# A nanobody against a helical face of a YolD-like protein

The site on this YolD-like family protein from Kroppenstedtia pulmonis posed a problem of mixed chemistry. Aromatic and aliphatic side chains lay among acidic and basic ones on a largely helical surface, so a binder had to cover greasy patches without stranding the charged groups beside them.

Target sequence: MNLDRFHLSHWKDLSFEERLKALQDLEHHYAKVQGRKPRNVESEKMPGLNYMGYYDPSQDIIKINEDHIKQDDFHYCCVETVIHEGRHAYQEE

Starting nanobody: QVQLVESGGGLVQPGRSLRLSCAASGYINYSGIKAWYRQAPGKQRELVASILTTGLEVYADSVKGRFTISRDNGKNTVYLQMNSLKPEDTAVYYCNVYLGEYWGQGTQVTVSS

This is the structural model for those sequences.
Amino acid sequence: MNLDRFHLSHWKDLSFEERLKALQDLEHHYAKVQGRKPRNVESEKMPGLNYMGYYDPSQDIIKINEDHIKQDDFHYCCVETVIHEGRHAYQEE
Amino acid sequence: QVQLVESGGGLVQPGRSLRLSCAASGYINYSGIKAWYRQAPGKQRELVASILTTGLEVYADSVKGRFTISRDNGKNTVYLQMNSLKPEDTAVYYCNVYLGEYWGQGTQVTVSS
């Protein structure tokens, strides 16, 4: 997997949809490494920047705070949330 | 600017243990994901283990239960404890910060009977 998109110098030039695609590819990467199925990664509008995201077991989907994806300063937060919530999804299996 | 230096590799017999260290010099943002990757001859570099800023650990299926990633944030150091080593663990091991933004030069681990 090419990780260059997650470097701030590249990330800042990505559109919202490109950022979401990168986060989806990250989930696929970690799922392959862990020997688990990958989950869909989607954005969701949340009440504030202190909300990171969550794994929704009813939909089997990882949800990332939309405002974190929009803001360059939160890219590592998005990355960690995807990995963290993919780990929760695996624990629910 | 960050420099990462791996150490602790060597030649060991199957079933033995090694402990790898990765020391960082320069400024490092503690919110960064730290990881160990490995590359065997003729193969692609693969993720072995990650540790998130929260302390959550993620392992490749092939090493789960045998390897343990850890860190000492006060020393800017990441460790990989490798137990029950197998010949298939033979590779150059690289530490990495921020999903490949910073890489070390690698340390060779060779497991042979």

Numbering runs sequentially along each chain, with no antibody scheme. All structures and effects came from calculated models and their interface scores; nothing was measured in the laboratory.

In the starting model, the nanobody's CDR2 and nearby framework covered the target's Y30, V33 and Q34 and reached across its E80, I83, H84 and R87. CDR1 also touched the target's E80, while CDR3 met its L3, F6, H7, Y76 and V79. Each step mutated the current lead, at first this starting design, and was compared with it.

## The loops around the target's E80 and R87

The first step combined I28T and G32Y in CDR1, E57T in CDR2 and G100S in CDR3, and predicted affinity was far lower. Binder I28 had made no steady contact, the glycines had only grazed the target, and E57 had bonded to target R87 through its backbone. The variant had no reliable bound model, so the cause remained open.

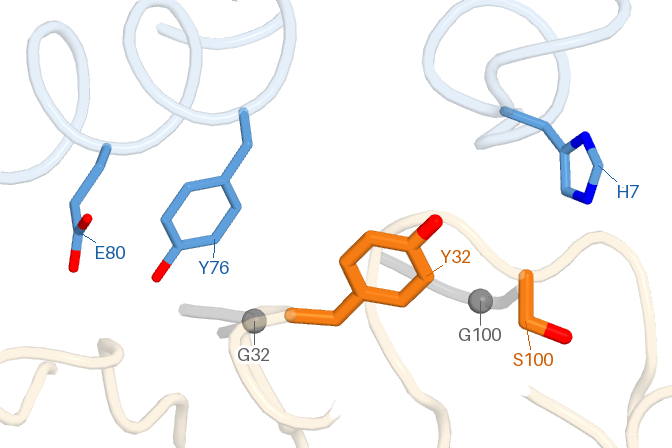
G32Y and G100S near target H7, Y76 and E80, with old side chains in gray, new ones in orange and target residues in blue. Throughout, dashed lines are the polar contacts of just the one model drawn; the text follows the consensus of the predictions, so the two can differ.

With L56A in CDR2 and L99N in CDR3, the nanobody was much less likely to bind, by the model. Its L56 had rested against target H84 and R87, and its L99 against L3, F6 and V79. No convincing complex emerged, plausibly because two patches lost their nonpolar cover at once.

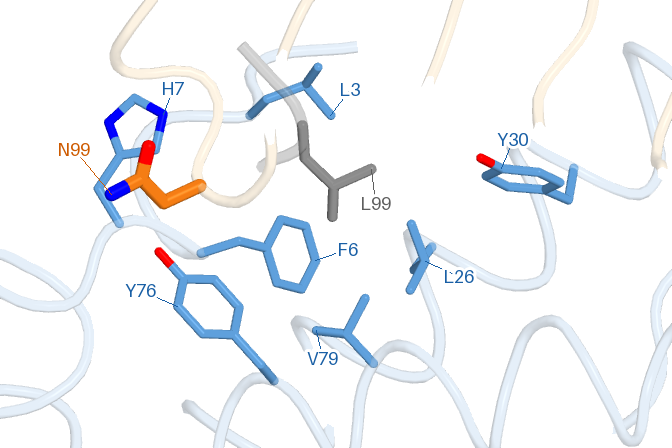
L99N overlaid on the lead's pose, near target L3, F6 and V79.

The CDR2 pair T53S and L56E was predicted to bind better and became the current lead. Serine gave up threonine's packing against target E80 but kept both the side-chain and backbone hydrogen bonds. Glutamate still lay against target H84 and R87, and added a hydrogen bond to the histidine and a salt bridge to the arginine. That pairing seemed the likeliest source of the gain, though it was not tested alone. Meanwhile, binder L52 traded contact with H84 for E80, and E57 lost its backbone bond to R87.

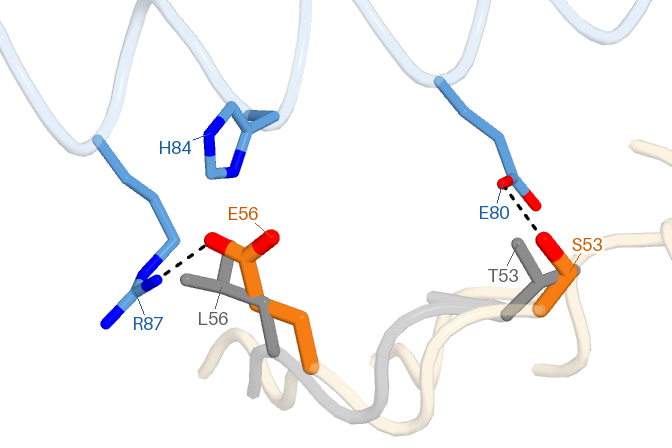
L56E and T53S with target E80, H84 and R87.

## CDR2 and the target's L3, F6 and V79

Next came L52Y and V58Q in CDR2 with L99Q and G100R in CDR3, a combination far inferior by the score. Binder L52 had covered target E80 and I83, V58 had met Y30, Q34 and R87, and L99 had sat on F6 and V79. Three aliphatic contacts became bulkier or more polar while a glycine took on a charge, and the model could no longer place the nanobody with confidence.

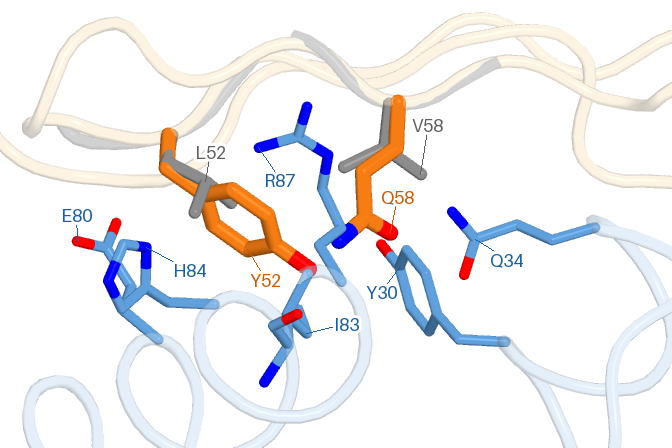
L52Y and V58Q overlaid on the lead's pose, near target Y30, Q34, E80 and I83.

T54V in CDR2 together with L99K gave a much lower predicted affinity. Binder T54 had only brushed target E80, so suspicion fell on the lysine, which would bring a charge to the nonpolar F6 and V79. There was no dependable structure in which to check this.

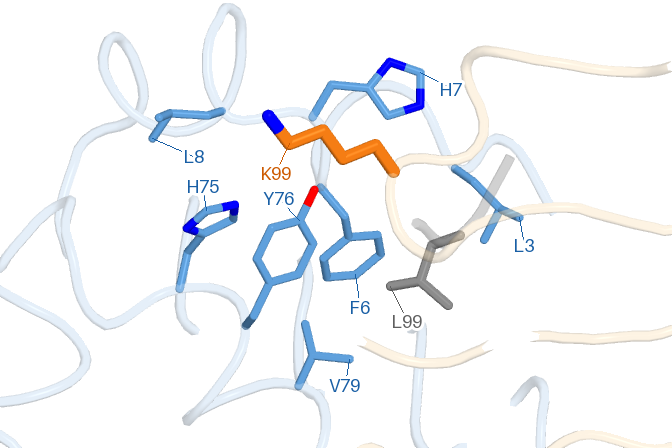
L99K overlaid on the lead's pose, near target F6, H7 and V79.

When the same positions received T54L and L99T, the design was predicted to bind far worse, again without a settled binding mode. Threonine is uncharged, but shorter and more polar than leucine, and probably covered target F6 and V79 poorly. The larger side chain at 54 could also have contributed.

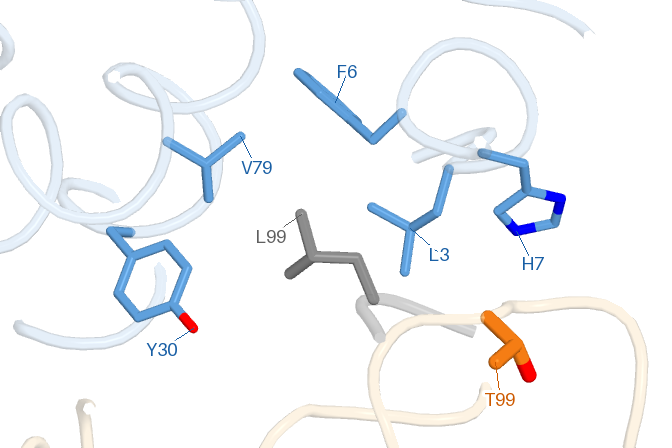
L99T overlaid on the lead's pose, near target L3, F6 and V79.

## The target's Y30 and Y76

S50T in CDR2 and Y98L in CDR3 made binding more likely, by the model, and both were carried forward. Like serine, T50 packed against target Y30 and hydrogen-bonded to it, while L98 took over the contact with target Y76. Threonine's extra methyl or leucine's smaller bulk may have improved the fit, but the unchanged contacts did not say which.

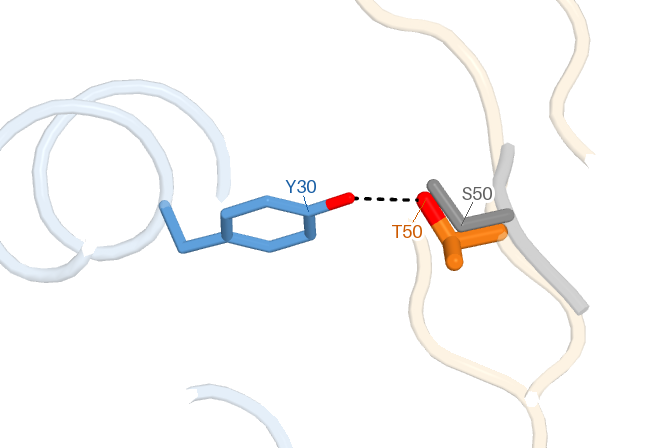
S50T beside target Y30.

A step spanning all three loops, I33R, E56Y, L98I and G100V, left predicted affinity far lower and yielded no trustworthy complex. In the lead, binder I33 had packed against target V79 and E80, and G100 had made a backbone hydrogen bond to H7. Arginine might seem a natural partner for E80, but would also put a charge beside V79. Tyrosine could not supply the salt bridge to target R87, and isoleucine altered the shape facing Y76, so there were several suspects.

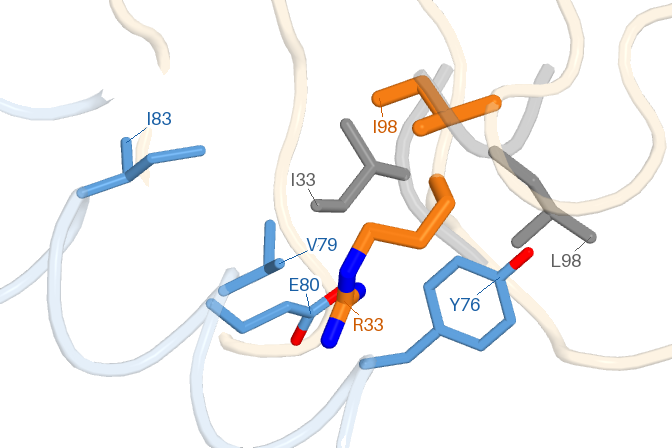
I33R and L98I overlaid on the lead's pose, near target Y76, V79 and E80.

The aromatic pair T50W and L98F was much inferior by the score, with no credible docked arrangement. Phenylalanine resembled the tyrosine that had originally faced target Y76, which made tryptophan the likelier problem. It removed the hydroxyl that bonded to target Y30 and needed far more room.

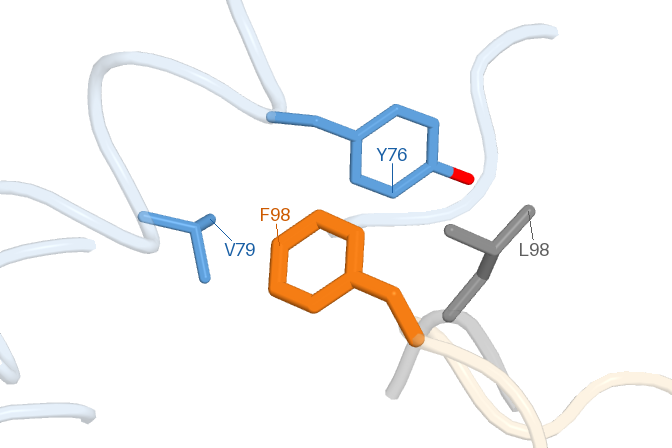
L98F overlaid on the lead's pose, near target Y76 and V79.

## The central helix and its flanks

After E56I and G100Y, the nanobody was predicted to bind worse. Isoleucine still touched target H84 and R87 but made neither the hydrogen bond nor the salt bridge, although binder E57 regained its backbone bond to R87. In CDR3, Y100 only skimmed target H7, where glycine had made a backbone bond. Binder L98 moved from target Y76 to L3, and E101 lost its hydrogen bonds to H7 and Y76. Either region could have accounted for the drop.

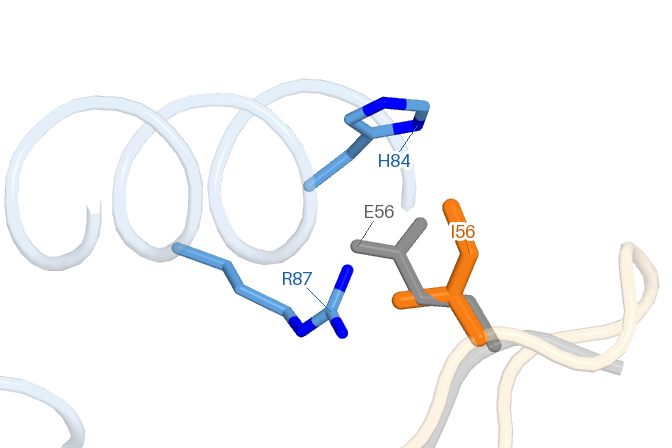
E56I with target H84 and R87.

I33V with L99R was far less likely to bind, by the model, which found no well-defined complex. Valine shortened the side chain lying on target V79 and E80, and arginine brought a charge to F6 and V79. Every polar or charged replacement of binder L99 had now accompanied a large loss, suggesting a need for a hydrophobic residue, although none had been made alone.

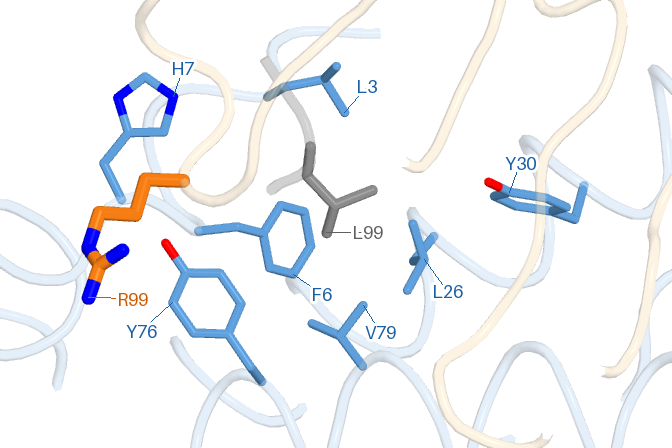
L99R overlaid on the lead's pose, near target L3, F6 and V79.

S31K in CDR1 with L52I, T54S and Y59G in CDR2 gave a higher predicted affinity, and this variant became the current lead. Binder I52 touched target E80, I83 and H84, just as L52 had in the preceding lead. K31 and S54 made no steady contact, and G59 only grazed target V33 and Q34. The gains appeared elsewhere, as binder E57 recovered its backbone bond to R87 and L99 reached L3 again. A small reseating of the nanobody could explain this, but no single mutation could be credited.

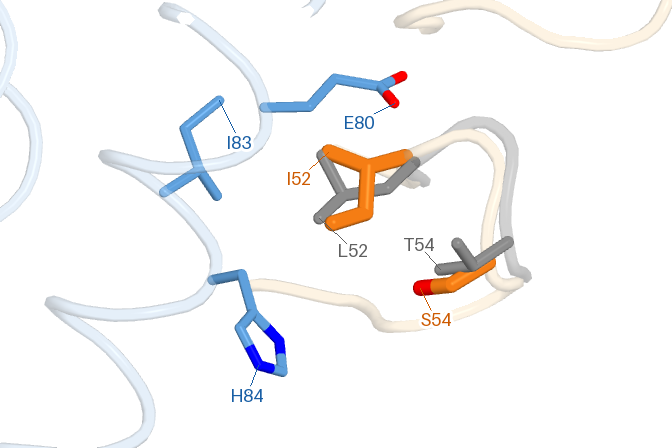
L52I and T54S near target E80, I83 and H84.

The combination of I52V and L98M was inferior by the score. Valine, one carbon shorter, kept target E80 and I83 but no longer reached H84. Methionine maintained the contact with target Y76, while its neighbor L99 lost L3. Thinner packing in both places was a reasonable explanation.

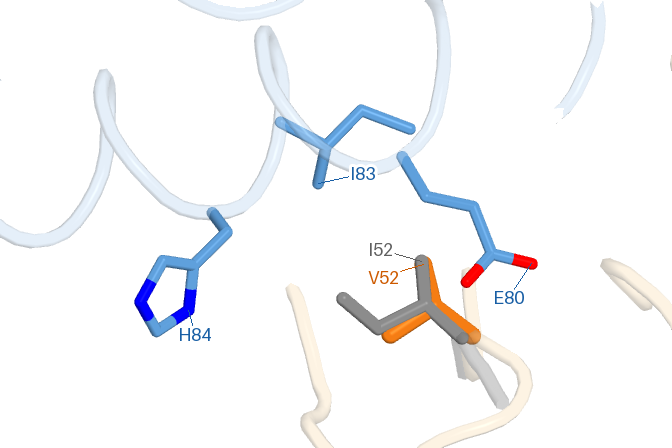
I52V with target E80, I83 and H84.

Two adjacent CDR1 mutations, G32D and I33L, lowered predicted affinity. Binder G32 had lightly touched target E80, whereas D32 made no steady contact and may have been repelled by the like charge. L33 kept target V79 but lost E80, suggesting that isoleucine's branching suited this spot better.

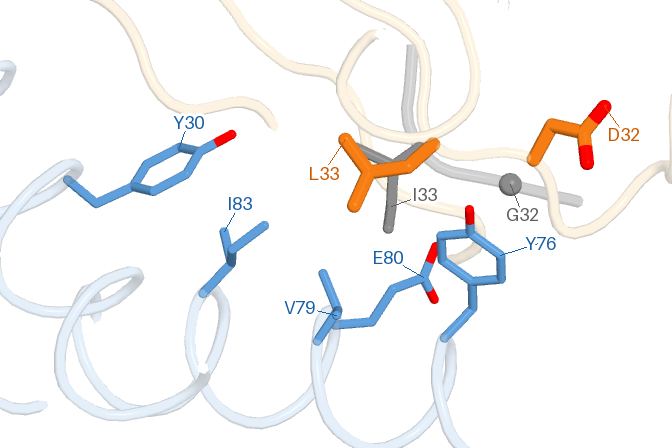
I33L and G32D near target Y76, V79 and E80.

## Polar contacts at the target's Y30, Y76 and H84

A design carrying T50L and L98D was less likely to bind, by the model. Leucine packed against target Y30 and reached I83, but could not hydrogen-bond to the tyrosine, and binder V58 lost its own contact with that ring. D98 stayed against target Y76 and added a backbone hydrogen bond. The new contacts apparently did not make up for the lost hydroxyl, the charge beside an aromatic ring, or both.

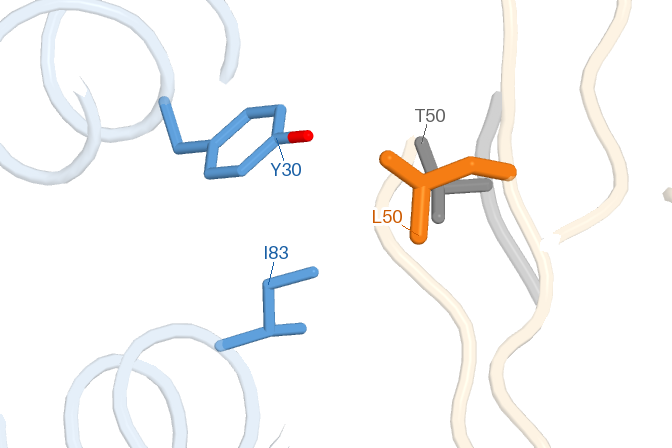
T50L with target Y30 and I83.

For E56Y with G100S, predicted affinity was much lower. Tyrosine lay against target H84 and R87 without glutamate's hydrogen bond or salt bridge, so packing alone again seemed a poor substitute. S100 retained only a glancing contact with target H7, and binder E101 lost its hydrogen bond to Y76.

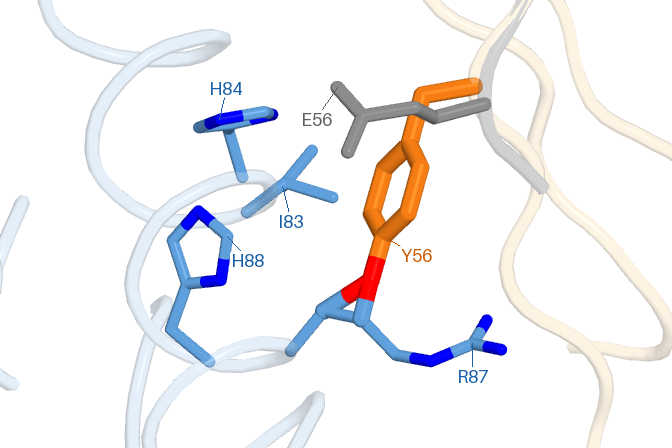
E56Y near target I83, H84, R87 and H88.

The reversion T50S, also paired with G100S, was predicted to bind far worse. Serine kept both the packing and the hydrogen bond at target Y30, yet binder E101 once more lost its bond to Y76. That bond had now vanished in every well-defined complex lacking G100, which suggested that glycine let CDR3 adopt the shape needed to make it. The missing methyl at 50 may have added to the cost.

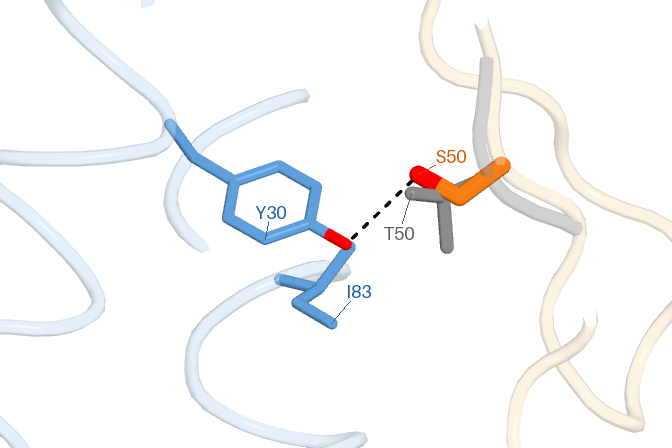
T50S with target Y30 and I83.

T50D and S53N together were far inferior by the score. Aspartate still packed against target Y30 and hydrogen-bonded to it, while asparagine kept the backbone bond to E80 but lost the side-chain one. The contacts changed little for so large a drop, and the cost of partly burying a carboxylate at 50 may have been involved.

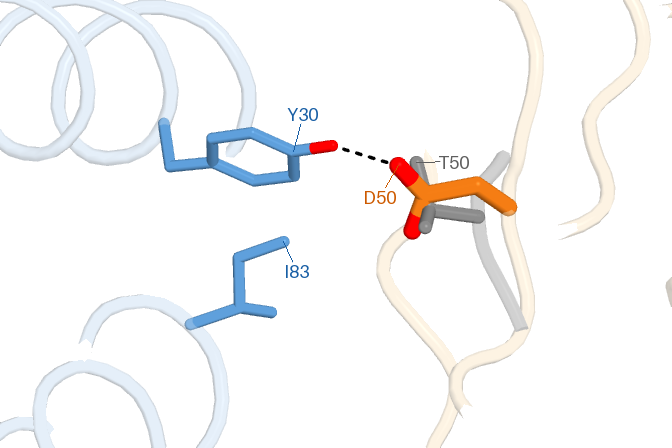
T50D with target Y30 and I83.

With I52V, G59A, L98F and E101I, binding was much less likely, by the model, and no confident placement was found. Valine at 52 had earlier fallen short of target H84, and isoleucine at 101 could not provide glutamate's hydrogen bond to Y76. Phenylalanine added bulk beside that same tyrosine, and alanine restricted a backbone position near target V33 and Q34. Their separate effects could not be resolved.

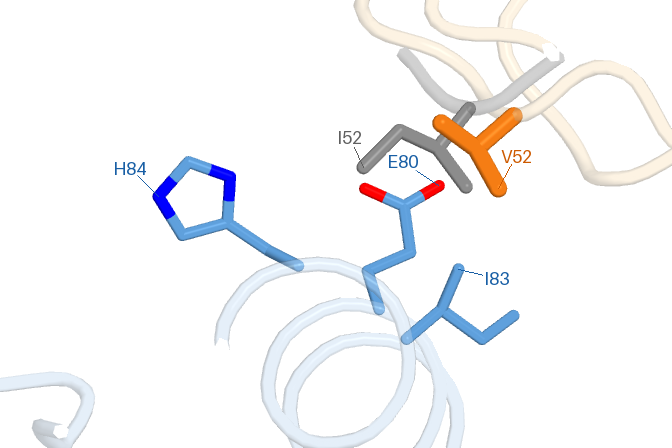
I52V overlaid on the lead's pose, near target E80, I83 and H84.

## The interface as a whole

The best design was the lead established by S31K, L52I, T54S and Y59G, which also carried T53S, L56E, S50T and Y98L. It was predicted to bind far better than the starting nanobody, and its interface was modelled with confidence.

Final nanobody: QVQLVESGGGLVQPGRSLRLSCAASGYINYKGIKAWYRQAPGKQRELVATIISSGEEVGADSVKGRFTISRDNGKNTVYLQMNSLKPEDTAVYYCNVLLGEYWGQGTQVTVSS

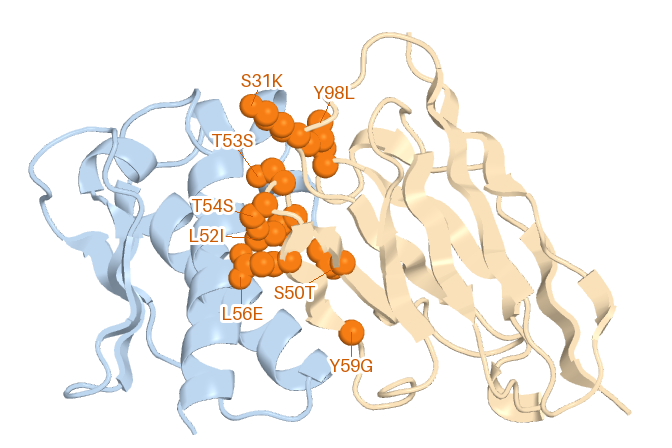
The final complex, with the target in pale blue, the nanobody in pale orange and side chains that differ from the start as orange spheres.

Because mutations always came in groups, the preferences at individual positions remained inferences. At the polar sites, the predictions favored glutamate at binder position 56 for target H84 and R87, a small hydroxyl side chain at 53 for E80, and threonine at 50 for Y30. They also favored keeping E101 bonded to target Y76, with glycine before it at 100.

For packing, the predictions favored aliphatic side chains of the appropriate shape: isoleucine at 33 against target V79 and E80, isoleucine at 52 against E80, I83 and H84, leucine at 98 against Y76, and leucine at 99 against L3, F6, Y76 and V79, with its backbone bonded to H7. Binder L47 and V58 covered the target's Y30, V33 and Q34, while the backbones of E57 and D61 bonded to R87 and V33.

The changes to avoid, on these predictions, were polar or charged residues at 99, any replacement of G100, bulk or charge at 50, a shorter side chain at 52, and giving up the acid at 56 for packing alone.